Shaping a nanobody against a DUF2199 protein

The starting design is a 121-residue nanobody set against a DUF2199 domain-containing protein from the Telluria group.

Target sequence: MKLVLFEYTCKCCGNFYKAPQINPYAYGEFLLRKRNSPTLRYLDALNTPAYAEVADELRVNEYTRALDDITRADVLQIIFGSAACDPDVDGEPFELGLLPCCTDCGETVSISWQITDPIEFVEKDLIPATFSGWLNLTGRDRKKKVLAVLTRLSRFAPTRGRREEI

Starting nanobody: EVQLVESGGGLVQPGGSLRLSCAASGSTFSRFPTAWYRQAPGKGRELVAGITRTSSTHYADSVKGRFTISRDNAKNTLYLQMNSLRPEDTAVYYCAFIRFHRFFPFQRHYWGQGTLVTVSS

Modelled complex:
């Protein structure tokens, strides 16, 4: 599929590098990344029932039901990979919000990122994300899963180019 | 807070033309990528046309050569000129601006309320 390039500045070694991302004009499409790995998965959120199901859980969850729609949508994007996507064969989760690995040192912490301007494109074949673990959960177990992911992220949320926590 | 108000929708015959407008308040369109999207009954929201901060334009294949996106920075207004309209162009049209999240390399769309375009005889 046709992806766009973003420019990144590595926090650890200062390297400037480019990495692919979903075209930001596309709506409801995302890349998922794995920590300390170049591995990618593709998410078509508009055609993925699990995406709407996690969104519904956030509308009723005690930590997120009072958030405005924009903030709740941000939380959804942050947690969806850990909540509902099947992990890689090594057990590591795929997440929407991870930064790409630095091409020089491999670290996933960046000072800054921005889309290339004018926009640069790259073609990549992507493996779709899968949701078998989520689909096998009962409604009660889905609530527990979402709560567990929310609690873990809020306590241990890394600063992704900023010092603020969610 | 940025508010977006679309206008210019309506009923038009096949082959006709419409011009959609989107007025922004609370911020300027020139600071953000902006776009027109549409949603037909029973379908997902899809990109129609986008314009970057540097005025580069992008079109869905289905509208190339028929639709033109433009922006008037002095009026803080986004436009979509729609020519040679077809029944399959019938949809609610939304303008949006796109911000990148402060902490994550993903986008957030900020939507207007939409304006209905109906193309039928």
């Amino acid at each position: 599929m046709k992806l766009v390039l973003f420019e990144y500045t590595c926090k650890c070694c200062g390297n400037f590098y480019k990495a692919p991302q979903i075209n930001p004009y596309a709506y409801g499409e995302f890349l998922l990344r794995k920590r300390n790995s170049p591995t990618l998965r593709y998410l078509d959120a508009l055609n993925t029932p699990a995406y709407a199901e996690v969104a519904d859980e956030l509308r009723v969850n005690e930590y997120t039901r009072a958030l405005d729609d924009i903030t709740r949508a941000d939380v959804l994007q942050i947690i969806f990979g850990s909540a509902a996507c099947d992990p890689d064969v090594d057990g590591e989760p795929f997440e929407l919000g991870l930064l790409p690995c630095c091409t020089d040192c491999g670290e996933t912490v960046s000072i800054s990122w921005q889309i290339t301007d004018p926009i640069e494109f790259v073609e990549k074949d992507l493996i779709p994300a899968t949701f078998s673990g989520w689909l096998n959960l009962t409604g009660r177990d889905r609530k527990k899963k979402v709560l567990a992911v929310l609690t873990r992220l809020s306590r241990f949320a890394p600063t992704r180019g900023r010092r603020e926590e969610i | 807070e940025v508010q977006l108000v679309e206008s210019g929708g309506g009923l038009v015959q096949p082959g006709g033309s419409l011009r959609l407008s989107c007025a922004a308040s609370g911020s300027t369109f020139s600071r953000f990528p902006t776009a027109w999207y549409r949603q037909a009954p029973g379908k997902g929201r899809e990109l129609v046309a986008g314009i970057t901060r540097t005025s580069s334009t992008h079109y869905a294949d289905s509208v190339k050569g028929r639709f033109t996106i433009s922006r008037d920075n002095a009026k803080n207004t986004l436009y979509l000129q729609m020519n040679s309209l077809r029944p399959e162009d019938t949809a609610v049209y939304y303008c949006a601006f796109i911000r990148f999240h402060r902490f994550f390399p993903f986008q957030r769309h900020y939507w207007g309320q939409g304006t209905l375009v109906t193309v039928s005889s």

Numbering runs sequentially along each chain, not by an antibody scheme. The nanobody surrounds target Tyr25 with CDR1, CDR2 and framework residues, while CDR3 reaches across target Pro24, Gly97 and the helical residues Ile70 to Ile78. Every structure and effect described here is computed, with nothing measured in a lab. Mutations are always in the nanobody, and each mutant is built on and compared with the running best.

Problem: Should F106Y with Y110N be carried forward? In CDR3, Phe106 rests on target Gln77, Ile78 and Gly97, and Tyr110 on target Ile70.

Solution: No; the pair is predicted to undermine binding. No reliable pose emerges, so contacts cannot explain the loss.

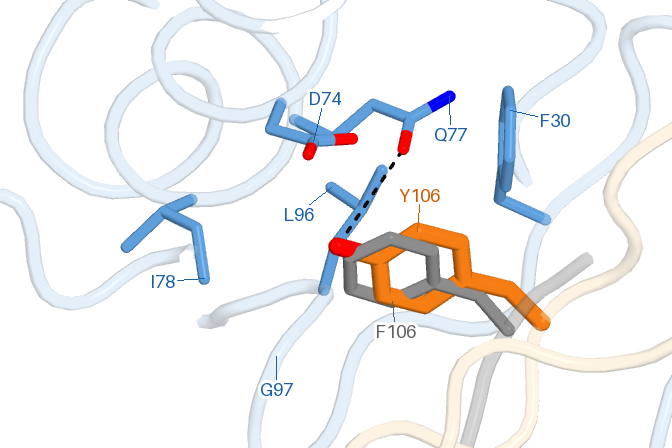
F106Y near target Gln77, Ile78 and Gly97, with the old side chain gray, the new one orange and target residues blue. In every panel, a dashed line is a polar contact in that particular model; the text goes by what most predictions agree on, which may be fewer bonds.

Problem: Do the CDR3 mutations F103D, P105F, Q107R and H109F gain or lose affinity? Phe103 touches target Arg160 and Glu164, and Pro105 target Gln21 and Gly97 to Leu99. Gln107 meets target Pro24 and Ala26, and His109 target Tyr27.

Solution: They gain predicted affinity and give the new running best. Phe105 packs against target Phe6, Gln21 and Gly97, with a backbone hydrogen bond to Gly97. Arg107 hydrogen-bonds to the target backbone at Asn23, Pro24, Ala26 and Glu29. Phe109 stays on target Tyr27, and Asp103 makes little contact. The added packing and bonds plausibly help, though no single mutation can be credited.

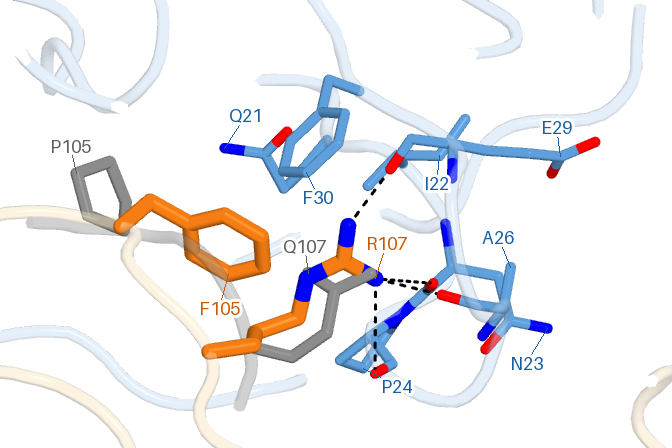
P105F and Q107R with target Gln21, Asn23, Pro24, Ala26 and Glu29.

Problem: Is F100H with R108Y positive, negative or null for affinity? In CDR3, Phe100 lies against target Pro24 and Trp113. Arg108 touches target Ile70 and forms salt bridges with target Asp74 and Glu164.

Solution: Strongly negative, by prediction. His100 only grazes target Pro24, and Tyr108 offers target Asp74 a hydrogen bond but no charge. Lost packing, lost salt bridges or both may be responsible.

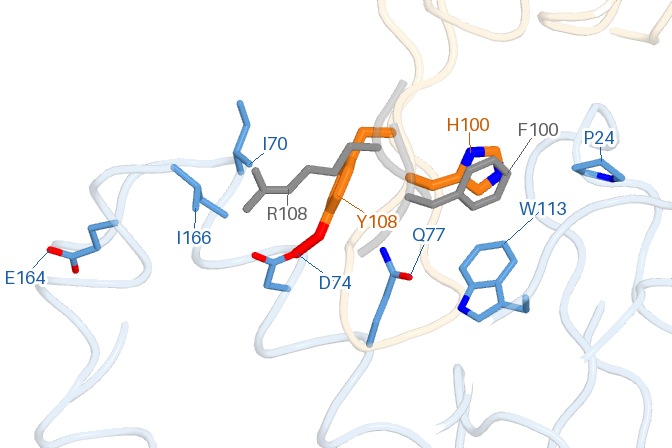
R108Y and F100H with target Pro24, Ile70, Asp74, Trp113 and Glu164.

Problem: Should H58L be kept? His58, in CDR2, only brushes target Asn23 and Ile119.

Solution: Yes; it is predicted to boost binding and joins the running best. Leu58 packs against target Tyr25, Ile119 and Phe121, and nanobody Ser56 also settles on Ile119. A nonpolar side chain probably suits this greasy patch better, even though nanobody Arg108 loses target Glu164.

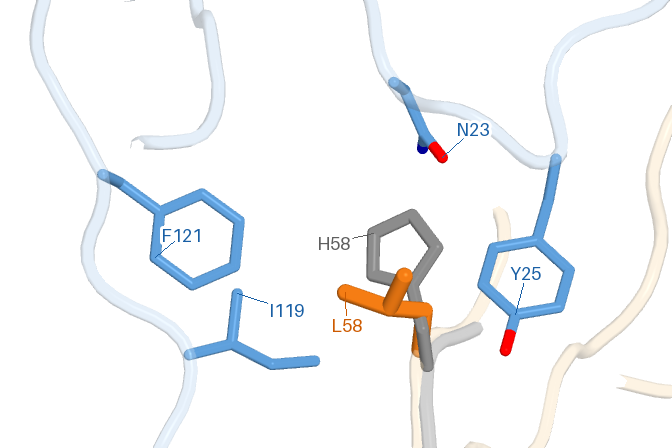
H58L with target Asn23, Tyr25, Ile119 and Phe121.

Problem: Does G50S with R107E raise or lower affinity? Gly50, in CDR2, sits at the edge of target Tyr25, while Arg107 bonds to the target backbone at Asn23, Pro24, Ala26 and Glu29.

Solution: Predicted affinity falls sharply, with no trustworthy pose. Glutamate cannot donate hydrogen bonds to backbone carbonyls as arginine does, which is one possible cause, but the serine may also contribute.

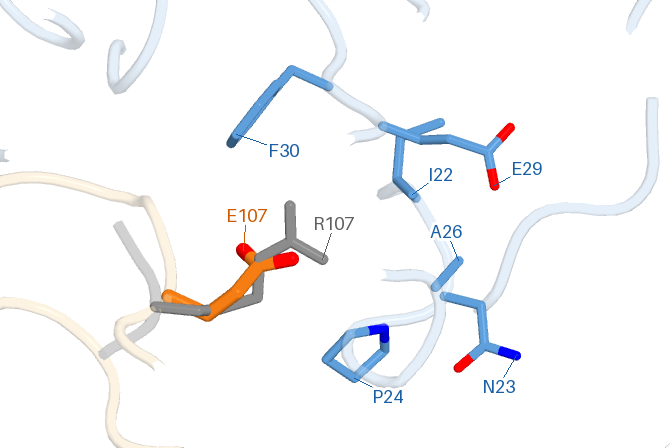
R107E with target Asn23, Pro24, Ala26 and Glu29.

Problem: How does F105T rate? In the running best, Phe105 nestles among target Phe6, Gln21, Ile22, Pro24, Gly97 and Trp113.

Solution: Strongly negative for predicted affinity. Thr105 keeps the backbone bond to target Gly97 but packs only against Gln21, Gly97 and Leu99, and nanobody Ser56 loses its contacts too. Threonine seems too small and polar to replace the ring.

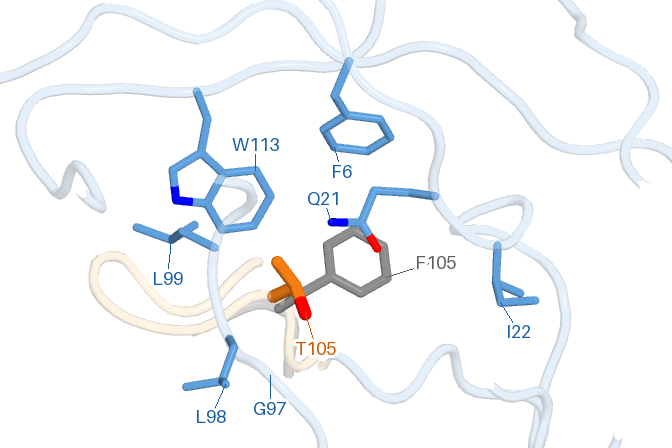
F105T with target Phe6, Gln21, Ile22, Gly97 and Trp113.

Problem: Should T54R with F106L go forward? Thr54, in CDR2, hydrogen-bonds to target Asp117, and Phe106 rests on target Gln77, Ile78 and Gly97.

Solution: Yes; modelled binding improves, making this the running best. Arg54 forms a salt bridge with target Asp117 and bonds to the backbone of target Ile115, while Leu106 keeps the same partners. The charge pair is a likely contributor, but neither mutation is tested alone.

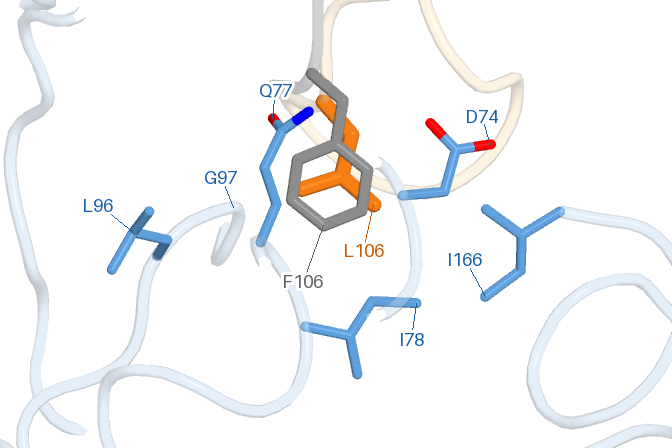
F106L with target Gln77, Ile78 and Gly97.

Problem: Does I51R with F104R gain or lose affinity? Ile51, in CDR2, bonds to target Tyr25 through its backbone. Phe104, in CDR3, only skims target Gly97, Leu99 and Trp113.

Solution: Neither, by prediction, so the running best stands. Arg51 retains the backbone bond. Arg104 pairs with target Glu95 and bonds to the backbone of target Leu96, but approaches the positively charged target Arg35, so gains and costs may cancel.

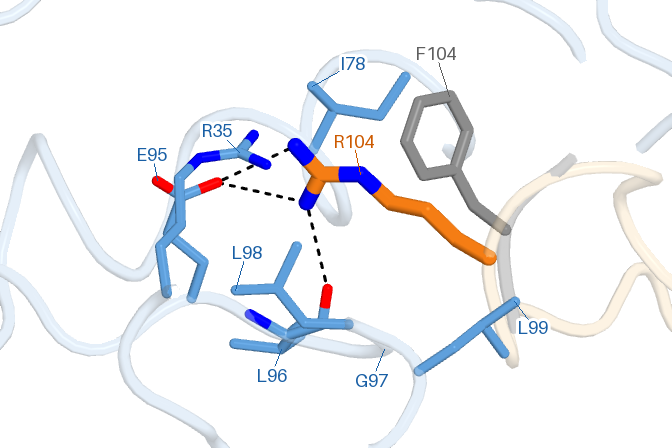
F104R with target Arg35, Glu95, Leu96 and Gly97.

Problem: How do G50E, L58P, F104M and F105Y rate together? Gly50 borders target Tyr25, and Leu58 packs on target Tyr25 and Ile119. Phe104 makes only glancing contacts, and Phe105 fills the site between target Phe6 and Gly97.

Solution: Strongly negative for predicted binding, and the pose is uncertain. Glutamate might crowd target Tyr25, or proline distort the nanobody's strand, but the cause cannot be singled out.

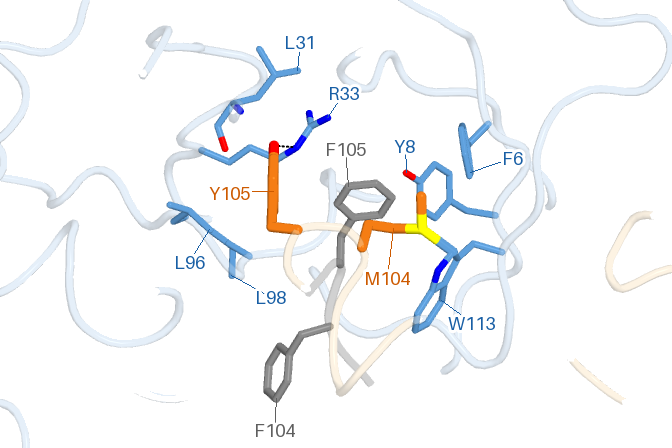
F105Y and F104M with target Phe6, Tyr8, Leu96 and Trp113.

Problem: Should T34A, R99E, R102P and F105G be adopted? Thr34, in CDR1, grazes target Tyr25. In CDR3, Arg99 has no lasting contact, Arg102 grazes target Trp113, and Phe105 occupies its site beside target Phe6.

Solution: No; predicted binding drops steeply. The first three positions stay marginal, while Gly105 keeps only the backbone bond to target Gly97. Losing the ring fits the F105T result, though the other mutations could disturb the loops.

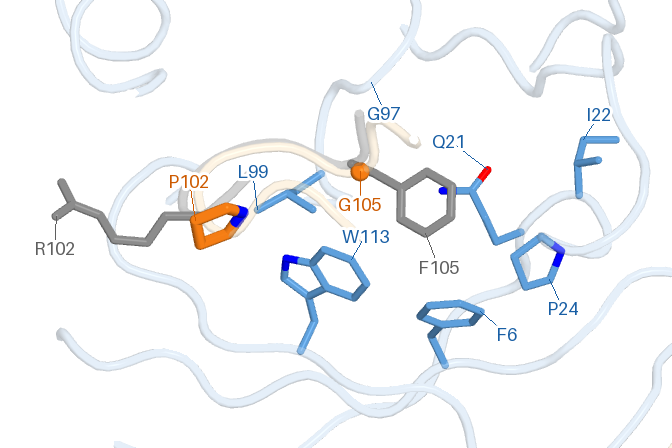
F105G and R102P with target Phe6, Pro24, Gly97 and Trp113.

Problem: Does F104I with R107M strengthen or weaken binding? Phe104 sits loosely by target Gly97, Leu99 and Trp113, and Arg107 bonds to the target backbone at Pro24, Ala26 and Glu29.

Solution: It weakens modelled binding. Ile104 reaches target Ile78 and Met107 packs on target Pro24 and Phe30, but those backbone bonds vanish. Nanobody Thr52 also leaves target Tyr25, and Arg54 loses its salt bridge. The new packing apparently fails to repay these losses.

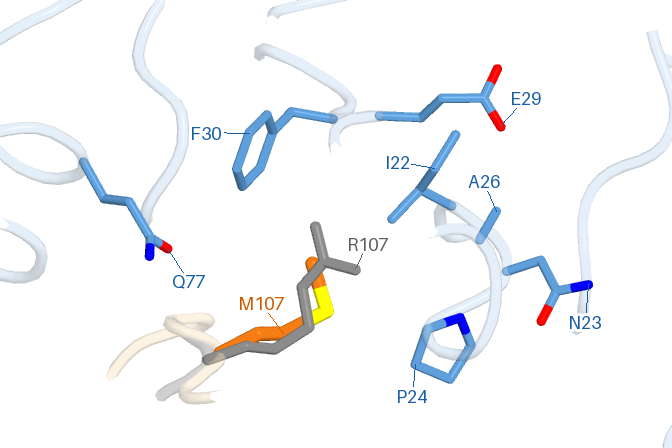
R107M with target Pro24, Ala26, Glu29 and Phe30.

Problem: Are T34I, T52L, F105L and Y110I positive, negative or null together? Thr34 and Tyr110 lightly touch target Tyr25 and Ile70, respectively. Thr52, in CDR2, packs on target Tyr25 and bonds to it through the backbone, and Phe105 contacts target Phe6, Gln21, Ile22, Pro24 and Gly97.

Solution: Strongly negative, as modelled. Leu52 loses the hydrogen bond, and Leu105 shifts from target Gln21, Ile22 and Pro24 toward Tyr8, Leu99 and Trp113. Either could matter, while Ile34 and Ile110 make little or no contact.

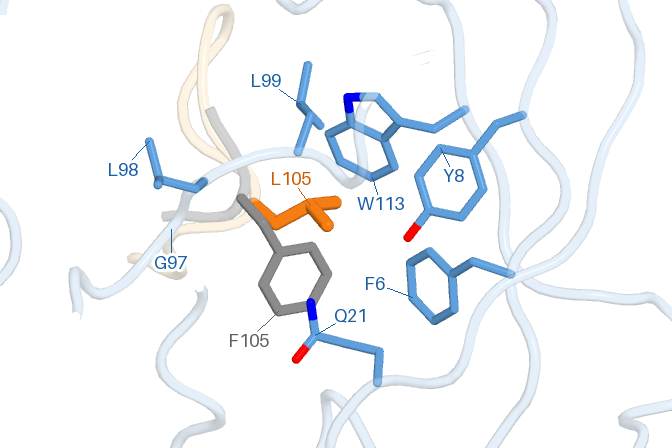
F105L with target Phe6, Tyr8, Leu99 and Trp113.

Problem: Should T52L alone be kept? Thr52 holds target Tyr25 by packing and a backbone hydrogen bond.

Solution: No; it is expected to undermine binding. Leu52 touches target Tyr25, Ile115 and Ile119, but the bond disappears and nanobody Ser56 no longer packs on Ile119. The extra bulk probably displaces a close fit.

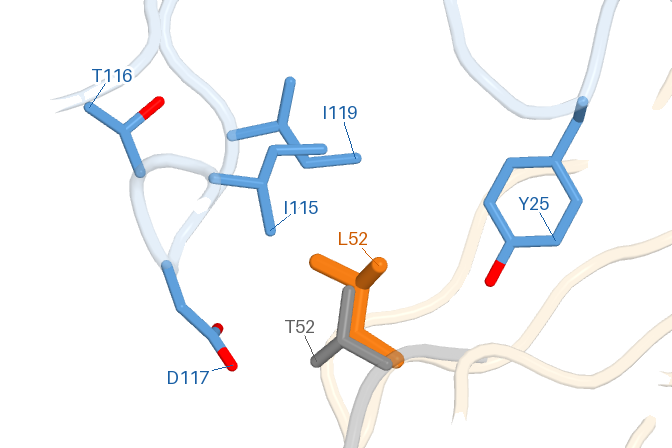
T52L with target Tyr25, Ile115 and Ile119.

Problem: Do R54G, D103E, F104R and F105P gain or lose affinity? Arg54 holds target Asp117 and Ile115, Asp103 and Phe104 skim target Leu99 and Trp113, and Phe105 fills its site beside target Phe6.

Solution: They lose predicted affinity. Gly54 gives up the salt bridge, and Pro105 touches only target Gly97, Leu99 and Trp113. Glu103 stays peripheral, and Arg104 lies on target Ile78 and Gly97. The losses at 54 and 105 are the likeliest causes.

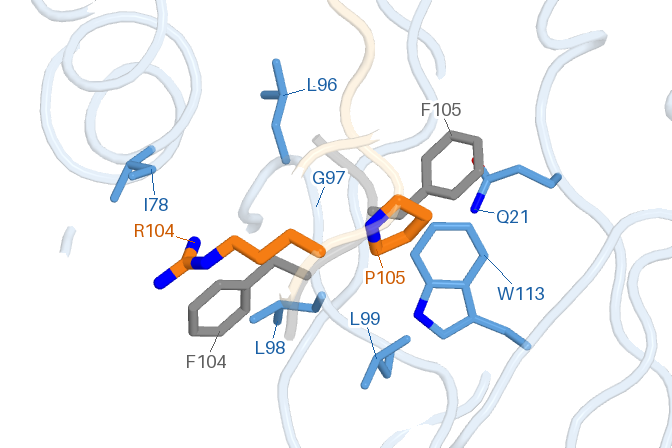
F105P and F104R with target Ile78, Gly97, Leu99 and Trp113.

Problem: How does S56M rate? Ser56, in CDR2, hydrogen-bonds to target Asp117 and touches target Ile119.

Solution: Null for predicted affinity, so it is not kept. Met56 lies along target Asp117, Pro118 and Ile119, apparently trading the hydrogen bond for packing of similar worth.

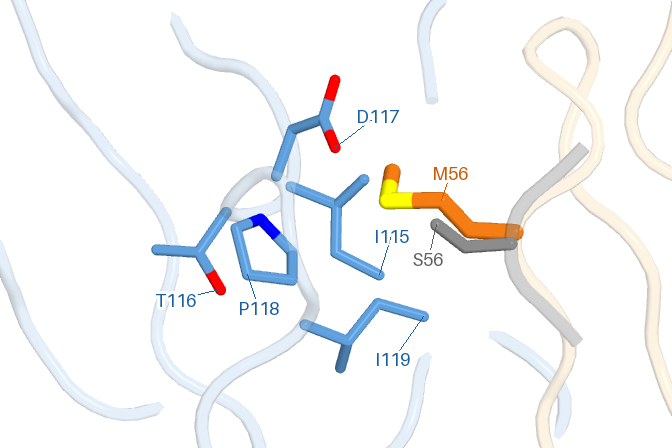
S56M with target Asp117, Pro118 and Ile119.

The best design overall carries T54R, H58L, F103D, P105F, Q107R, F106L and H109F. Its interface is confidently modelled, and its predicted binding is far better than the start's.

Final nanobody: EVQLVESGGGLVQPGGSLRLSCAASGSTFSRFPTAWYRQAPGKGRELVAGITRRSSTLYADSVKGRFTISRDNAKNTLYLQMNSLRPEDTAVYYCAFIRFHRDFFLRRFYWGQGTLVTVSS

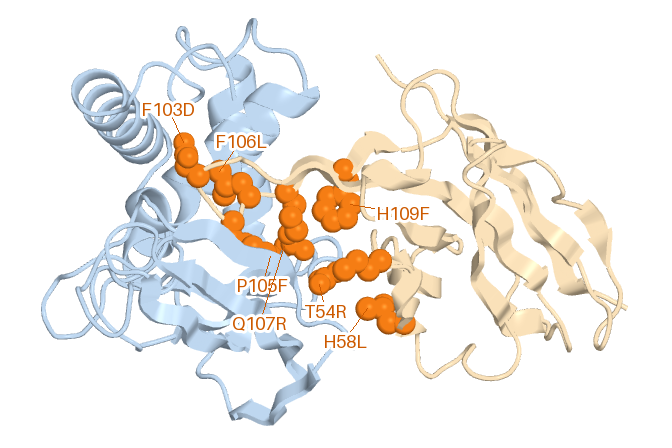
The final complex, with the target pale blue, the nanobody pale orange and side chains that differ from the start as orange spheres.

The predictions favor a nanobody that encloses target Tyr25, with compact Thr52 and nonpolar Leu58 beside it, and that places Phe105 between target Phe6, Pro24 and Gly97. With less certainty, since these change only in groups, they favor Arg107 donating hydrogen bonds to the target backbone, Arg54 and Arg108 facing target Asp117 and Asp74, and nonpolar residues at 100, 106 and 109. Nanobody positions 51, 56 and 104 appear more tolerant. The predictions argue against shrinking the side chain at 105, putting leucine at 52, or giving up those arginines, even when the replacement makes new contacts.